The starting design is a 117-residue nanobody that sits across strands and loops of a carboxypeptidase regulatory-like domain-containing protein from Planctomycetaceae. All structures and binding changes here are computed, with no measurement to confirm them.

Target sequence: MKLPHCFSTSILAGCLLLLSGCGGVSDAPTLVVVKGKVTLDGQPLETGNVLFVPIDGKGRADAGPVVKGEYELKCTAGEKRVEITSQVEADKPAADGLPDYKSRIPAKYNRATTLTATVKSSAENTIDFAVTSK

Starting design: EVQLVESGGGLVQTGGSLRLSCTASGSIGGFYYAGWYRQVPGTQYELVAGIYSDGVTRYEDSVKGRFTISRDNAKNTLYLQMNSLKPEDTGMYYCAGVNIRTFLLSWGQGTQVTVSS

Numbering is sequential along each chain, not by an antibody scheme. Binder Tyr32 (CDR1) and Tyr52 (CDR2) hydrogen-bond to target Glu83, while binder Tyr52, Asp54 and Val56 gather around target Arg111. CDR3 reaches from target Tyr101 past Asn49 to Ala63, and the framework meets the target loop from Gly57 to Arg60.

Trial 1. In the Y52N/F103W variant, predicted recognition of the target is far poorer. Binder Tyr52 lay against target Glu83 and Arg111, and binder Phe103 against target Thr47, Gly48 and Asn49. One ring is removed and the other enlarged, but the variant cannot be placed reliably, so the cause is unresolved.

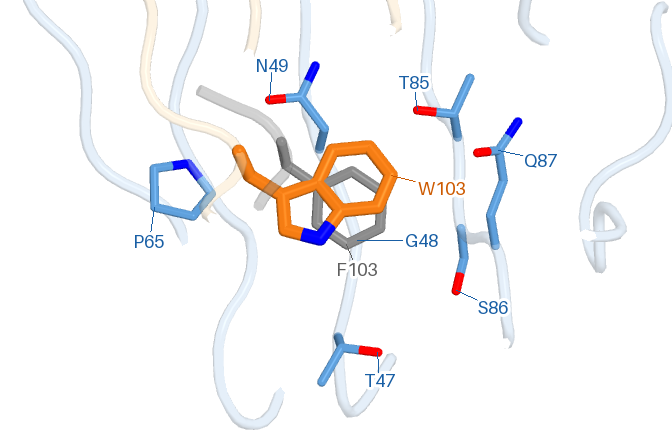
F103W near target Thr47, Gly48 and Asn49, with the old side chain gray, the new one orange and target residues blue. In every panel, a dashed line is a polar contact in that particular model; the text counts only contacts that most of the models share.

Trial 2. Consider Y52I with D54Y: the pair is predicted to hurt binding badly. Isoleucine cannot hydrogen-bond to target Glu83, and tyrosine cannot replace binder Asp54's salt bridge to target Arg111. These losses plausibly matter, though the new pose is uncertain.

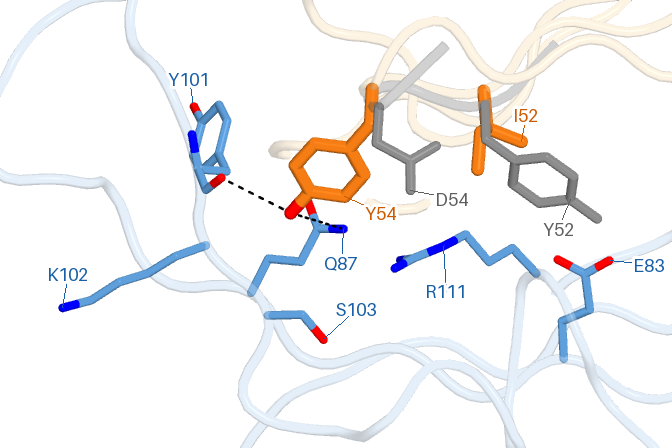
Y52I and D54Y near target Glu83 and Arg111.

Trial 3. Compared with the incumbent, still the starting design, the binder carrying Y52D and D54E shows a large loss of predicted affinity. No dependable pose emerges. Binder position 54 keeps its charge, but Asp52 trades a ring for a carboxylate that may repel target Glu83.

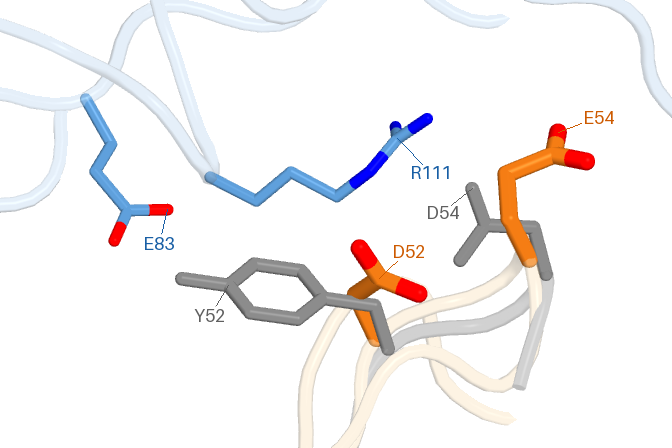
Y52D and D54E laid onto the earlier design's pose, beside target Glu83 and Arg111.

Trial 4. The binder with L105M is expected to bind more avidly than the incumbent. In CDR3, Leu105 rested on target Asp62 and Ala63; methionine keeps both and adds target Ala61. Its longer, unbranched chain probably follows this strand more closely. The mutation is carried forward.

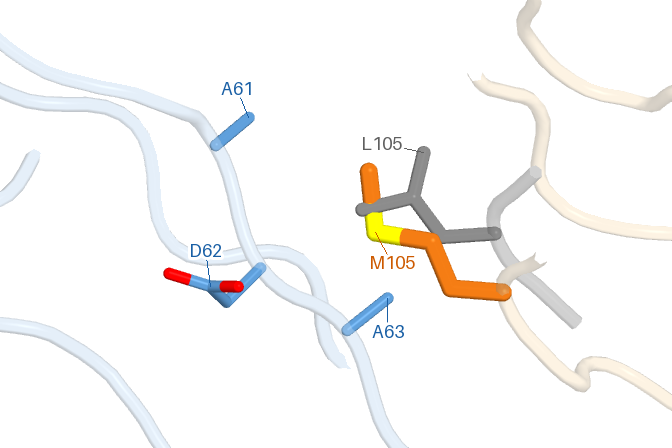
L105M beside target Ala61, Asp62 and Ala63.

Trial 5. Introduced together, Y52P and M105I are a major setback for predicted binding. Proline removes the hydroxyl bonded to target Glu83 and may distort CDR2, while isoleucine adds branching near target Ala61 to Ala63. With no trustworthy pose, the effects cannot be separated.

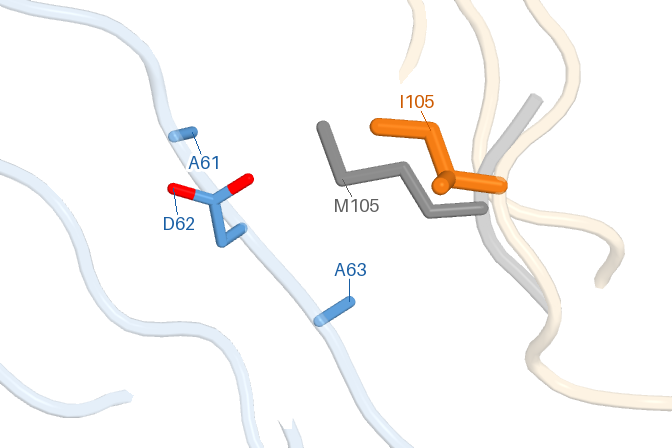
M105I beside target Ala61, Asp62 and Ala63.

Trial 6. In the R58L variant, modelled recognition is poorer. Arg58 in CDR2 sat close to the like charge of target Arg81. Leucine removes that pairing but finds no lasting contact. Elsewhere, binder Leu47 gains a backbone bond to target Gly57, and binder Phe103 loses target Thr47. These contacts do not clearly explain the result.

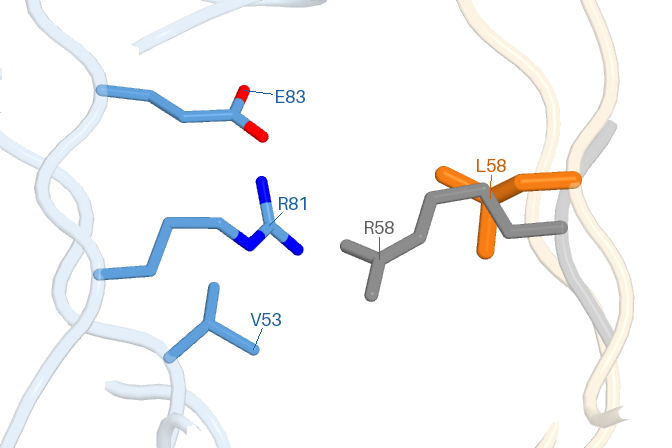
R58L near target Val53, Arg81 and Glu83.

Trial 7. Take G30Y with I100F: together they help predicted binding. In CDR1, Gly30 had no stable contact, whereas Tyr30 leans on target Tyr101. In CDR3, Phe100 keeps isoleucine's contacts with target Gln87 and Tyr101. Binder Val98 and Met105 also gain target Leu51, and binder Tyr32 reaches target Asn110. An aromatic cluster around the target tyrosine may explain the gain, although neither mutation is isolated. Both are kept.

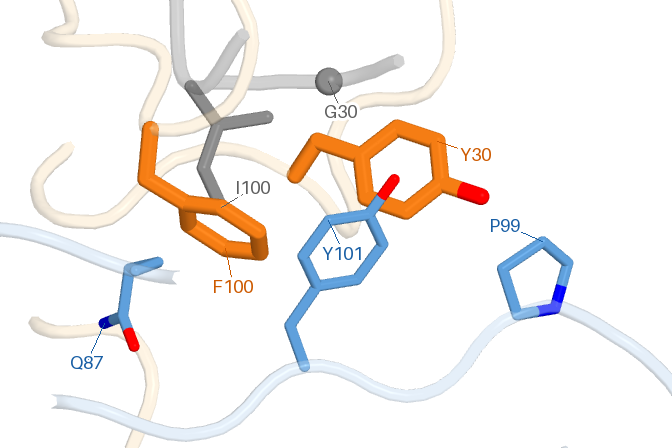
I100F and G30Y near target Gln87, Pro99 and Tyr101.

Trial 8. Compared with the incumbent, the binder carrying G29S and F103G gains computed affinity. Binder Gly103 gives up the ring's packing against target Thr47, Gly48, Asn49 and Pro65, but retains a backbone hydrogen bond to Asn49 and adds one to the target backbone at Gly64. Binder Phe100 now bonds to target Asn49 too, and binder Tyr33 meets target Leu51, while some contacts of binder Tyr32 and Val98 lapse. Glycine may let CDR3 settle closer, though binder Ser29, just grazing target Tyr101, could contribute. Both mutations join the incumbent.

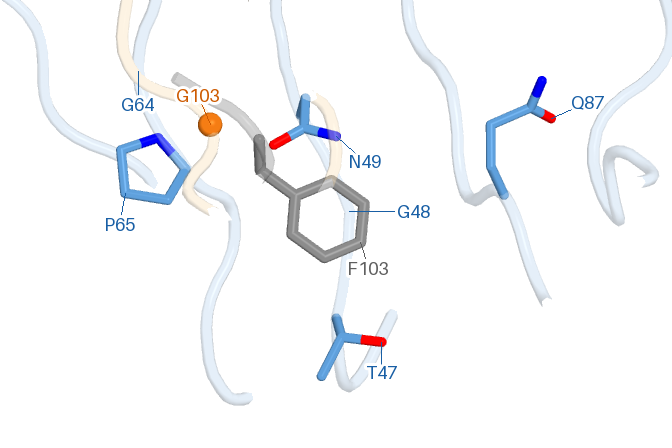
F103G near target Asn49, Gly64 and Pro65.

Trial 9. The binder with R58E and G103T is expected to bind less avidly than the incumbent. Binder Glu58 forms a salt bridge with target Arg81 but lacks arginine's bond to the backbone of target Arg111. Binder Thr103 touches target Asn49 and Pro65, yet the backbone bonds from binder positions 100 and 103 disappear. The lost hydrogen bonds seem to outweigh the new charge pair.

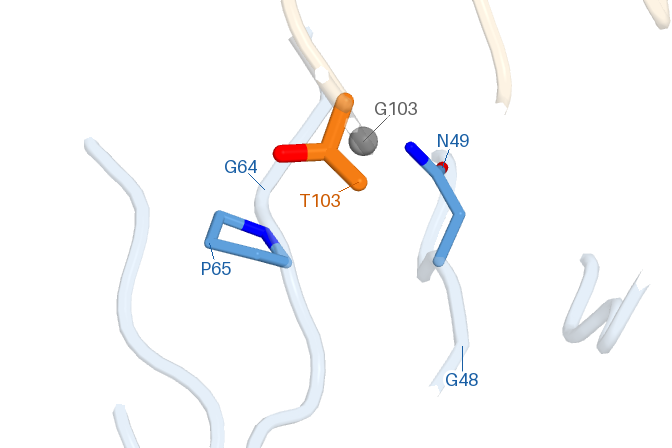
G103T near target Asn49, Gly64 and Pro65.

Trial 10. Introduced into the incumbent, Y52N and T102L are a large predicted setback. Binder Asn52 loses target Glu83 and only brushes Arg111, and binder Arg58 and Phe100 shed hydrogen bonds. CDR3 position 102 is marginal to the interface before and after, so the missing tyrosine is the likelier cause.

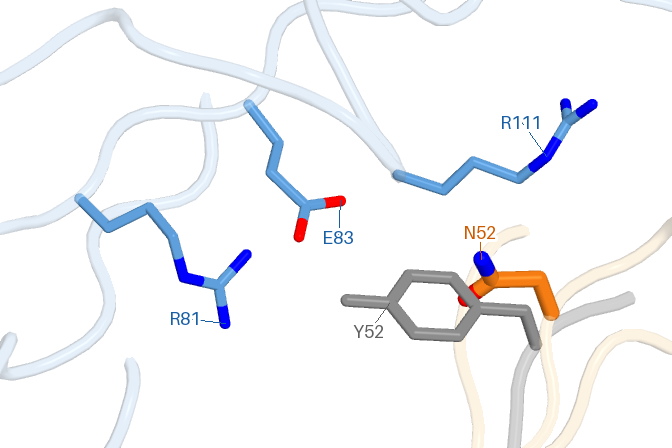
Y52N near target Arg81, Glu83 and Arg111.

Trial 11. In the T102F/L104F variant, predicted recognition is better. Binder Leu104 made no consistent contact, but Phe104 covers target Gly64 and Pro65, a surface well suited to a flat ring. Binder Phe102 merely skims that proline, and binder Gly103 loses its bond to target Asn49. The contacts suggest Phe104 matters more, without proving it. Both mutations are retained.

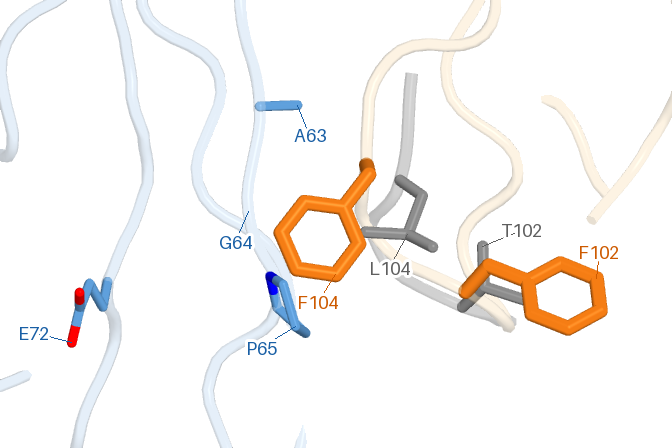
L104F and T102F near target Gly64, Pro65 and Glu72.

Trial 12. Consider Y32Q with V98M: they are predicted to hurt binding severely. Binder Tyr32 bonded to target Glu83 and the Arg111 backbone while resting on Thr85, and binder Val98 touched target Ala63. Glutamine may fall short of those partners and methionine may crowd CDR3, but the pose is too uncertain to tell.

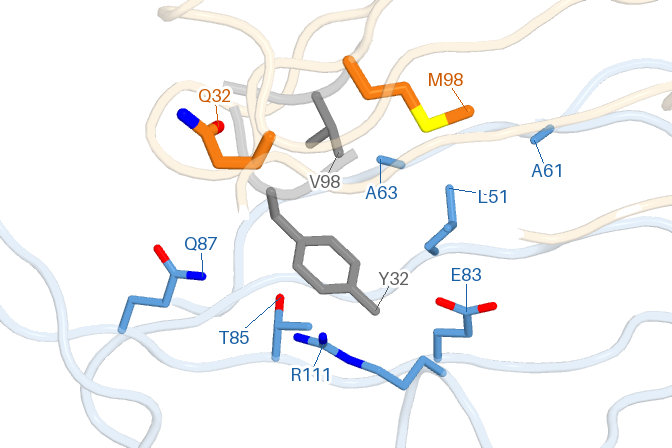
Y32Q and V98M near target Ala63, Glu83, Thr85 and Arg111.

Trial 13. Relative to the incumbent, the binder carrying M105V loses predicted affinity. Valine touches target Asp62 instead of Ala61. Nearby, binder Tyr33 leaves target Leu51, and binder Val98 shifts from target Ala63 to Leu51. Since methionine also outperformed leucine here, reach and flexibility appear to matter beyond hydrophobicity.

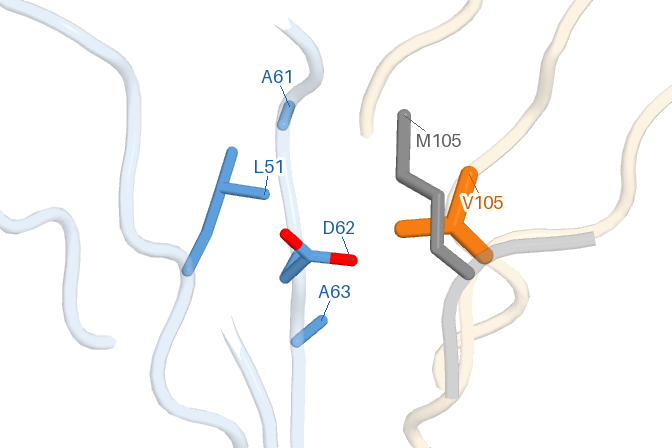
M105V near target Leu51, Ala61, Asp62 and Ala63.

Trial 14. With F100Q and M105I, the binder is expected to bind far less avidly than the incumbent. Binder Gln100 keeps target Gln87 but loses Tyr101, while binder Ile105 still meets target Ala61. Lost aromatic packing is the most visible explanation, though branching at 105 may add to the cost.

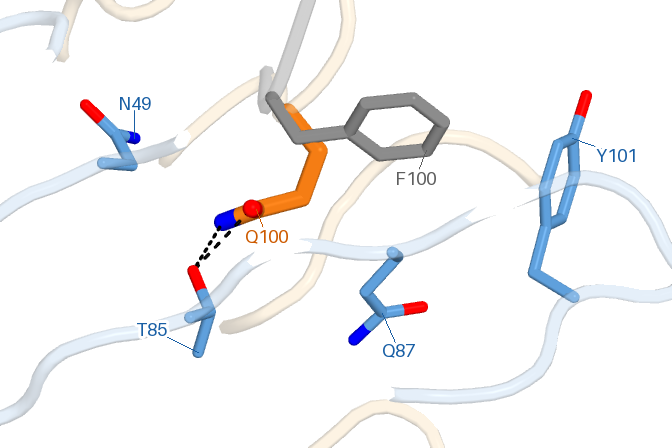
F100Q near target Asn49, Gln87 and Tyr101.

Trial 15. Introduced together, Y32F and F100W are a setback for modelled binding. Binder Trp100 preserves phenylalanine's contacts. Binder Phe32 lies against target Asn49, Thr85 and Gln87 but cannot hydrogen-bond to Glu83 or the Arg111 backbone. This points to the missing hydroxyl, without clearing the bulkier tryptophan.

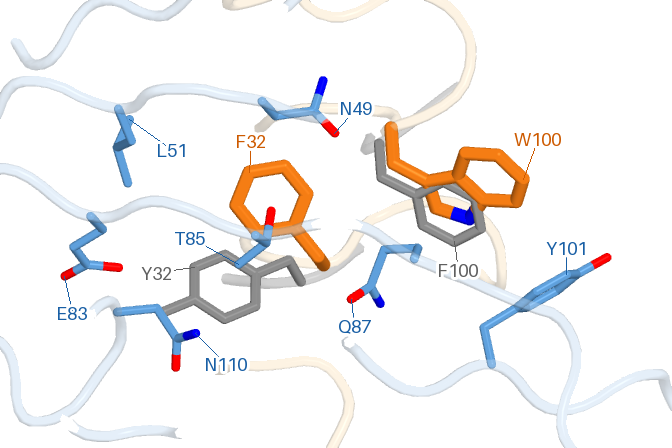
Y32F and F100W near target Asn49, Glu83, Thr85 and Tyr101.

Trial 16. In the Y32L/F100E variant, predicted recognition is far poorer. Binder Leu32 loses the tyrosine's hydrogen bonds and touches only target Asn49. Binder Glu100 scarcely reaches target Gln87 and Tyr101, and binder Tyr30 also parts from the latter. Both the polar anchor and the aromatic cluster appear disrupted.

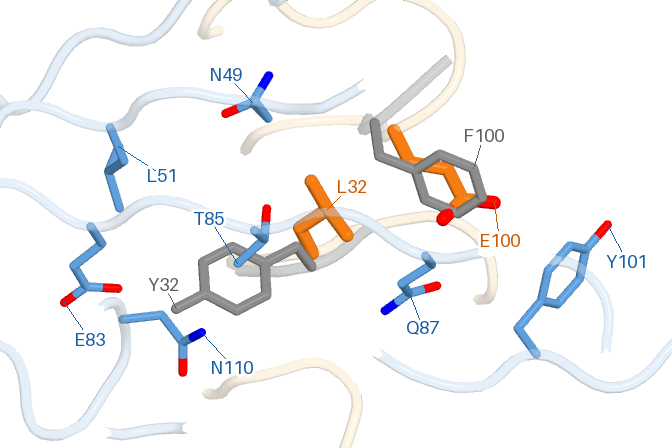
Y32L and F100E near target Asn49, Glu83, Gln87 and Tyr101.

Trial 17. Take Y52K with R58N: the pair greatly hurts predicted binding. Binder Lys52 forms a salt bridge with target Glu83, and binder Asn58 finds no regular partner. Target Arg111 loses its packing with binder positions 52, 54 and 56 and its bond from binder Tyr32. Complementary charge apparently cannot replace a ring that supports this arginine, although R58N may share the blame.

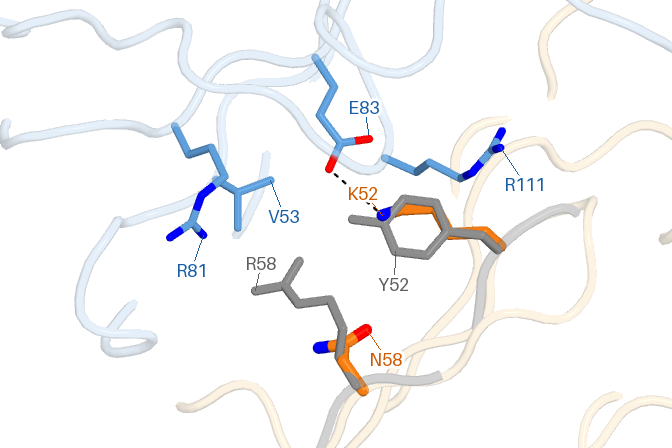
Y52K and R58N near target Arg81, Glu83 and Arg111.

The best design overall comes from trial 11. It carries G29S, G30Y, I100F, T102F, F103G, L104F and L105M, has a confidently modelled interface, and is predicted to bind far better than the start.

Final design: EVQLVESGGGLVQTGGSLRLSCTASGSISYFYYAGWYRQVPGTQYELVAGIYSDGVTRYEDSVKGRFTISRDNAKNTLYLQMNSLKPEDTGMYYCAGVNFRFGFMSWGQGTQVTVSS

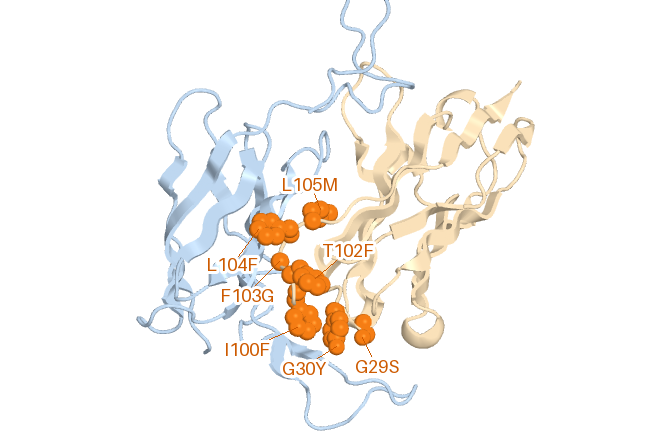
The final complex, with the target pale blue, the binder pale orange and side chains that differ from the start as orange spheres.

For this target, the predictions favor tyrosines at binder positions 32 and 52, where each offers a ring for packing and a hydroxyl for target Glu83, with binder Asp54 and Val56 alongside target Arg111. Every variant replacing either tyrosine fares worse, although each also carries a second mutation. Elsewhere they favor aromatics at binder 30 and 100 against target Tyr101, glycine at binder 103 for a close backbone approach, phenylalanine at binder 104 over target Gly64 and Pro65, and flexible methionine at binder 105 beside target Ala61. Of these gains, only the methionine is established alone.

The predictions argue against polar or charged side chains at binder 100, a return to bulk at 103, and shorter, branched residues at 105. They also favor keeping binder Arg58 despite its positive neighbor, and avoiding new salt bridges that come at the expense of ring packing or backbone hydrogen bonds.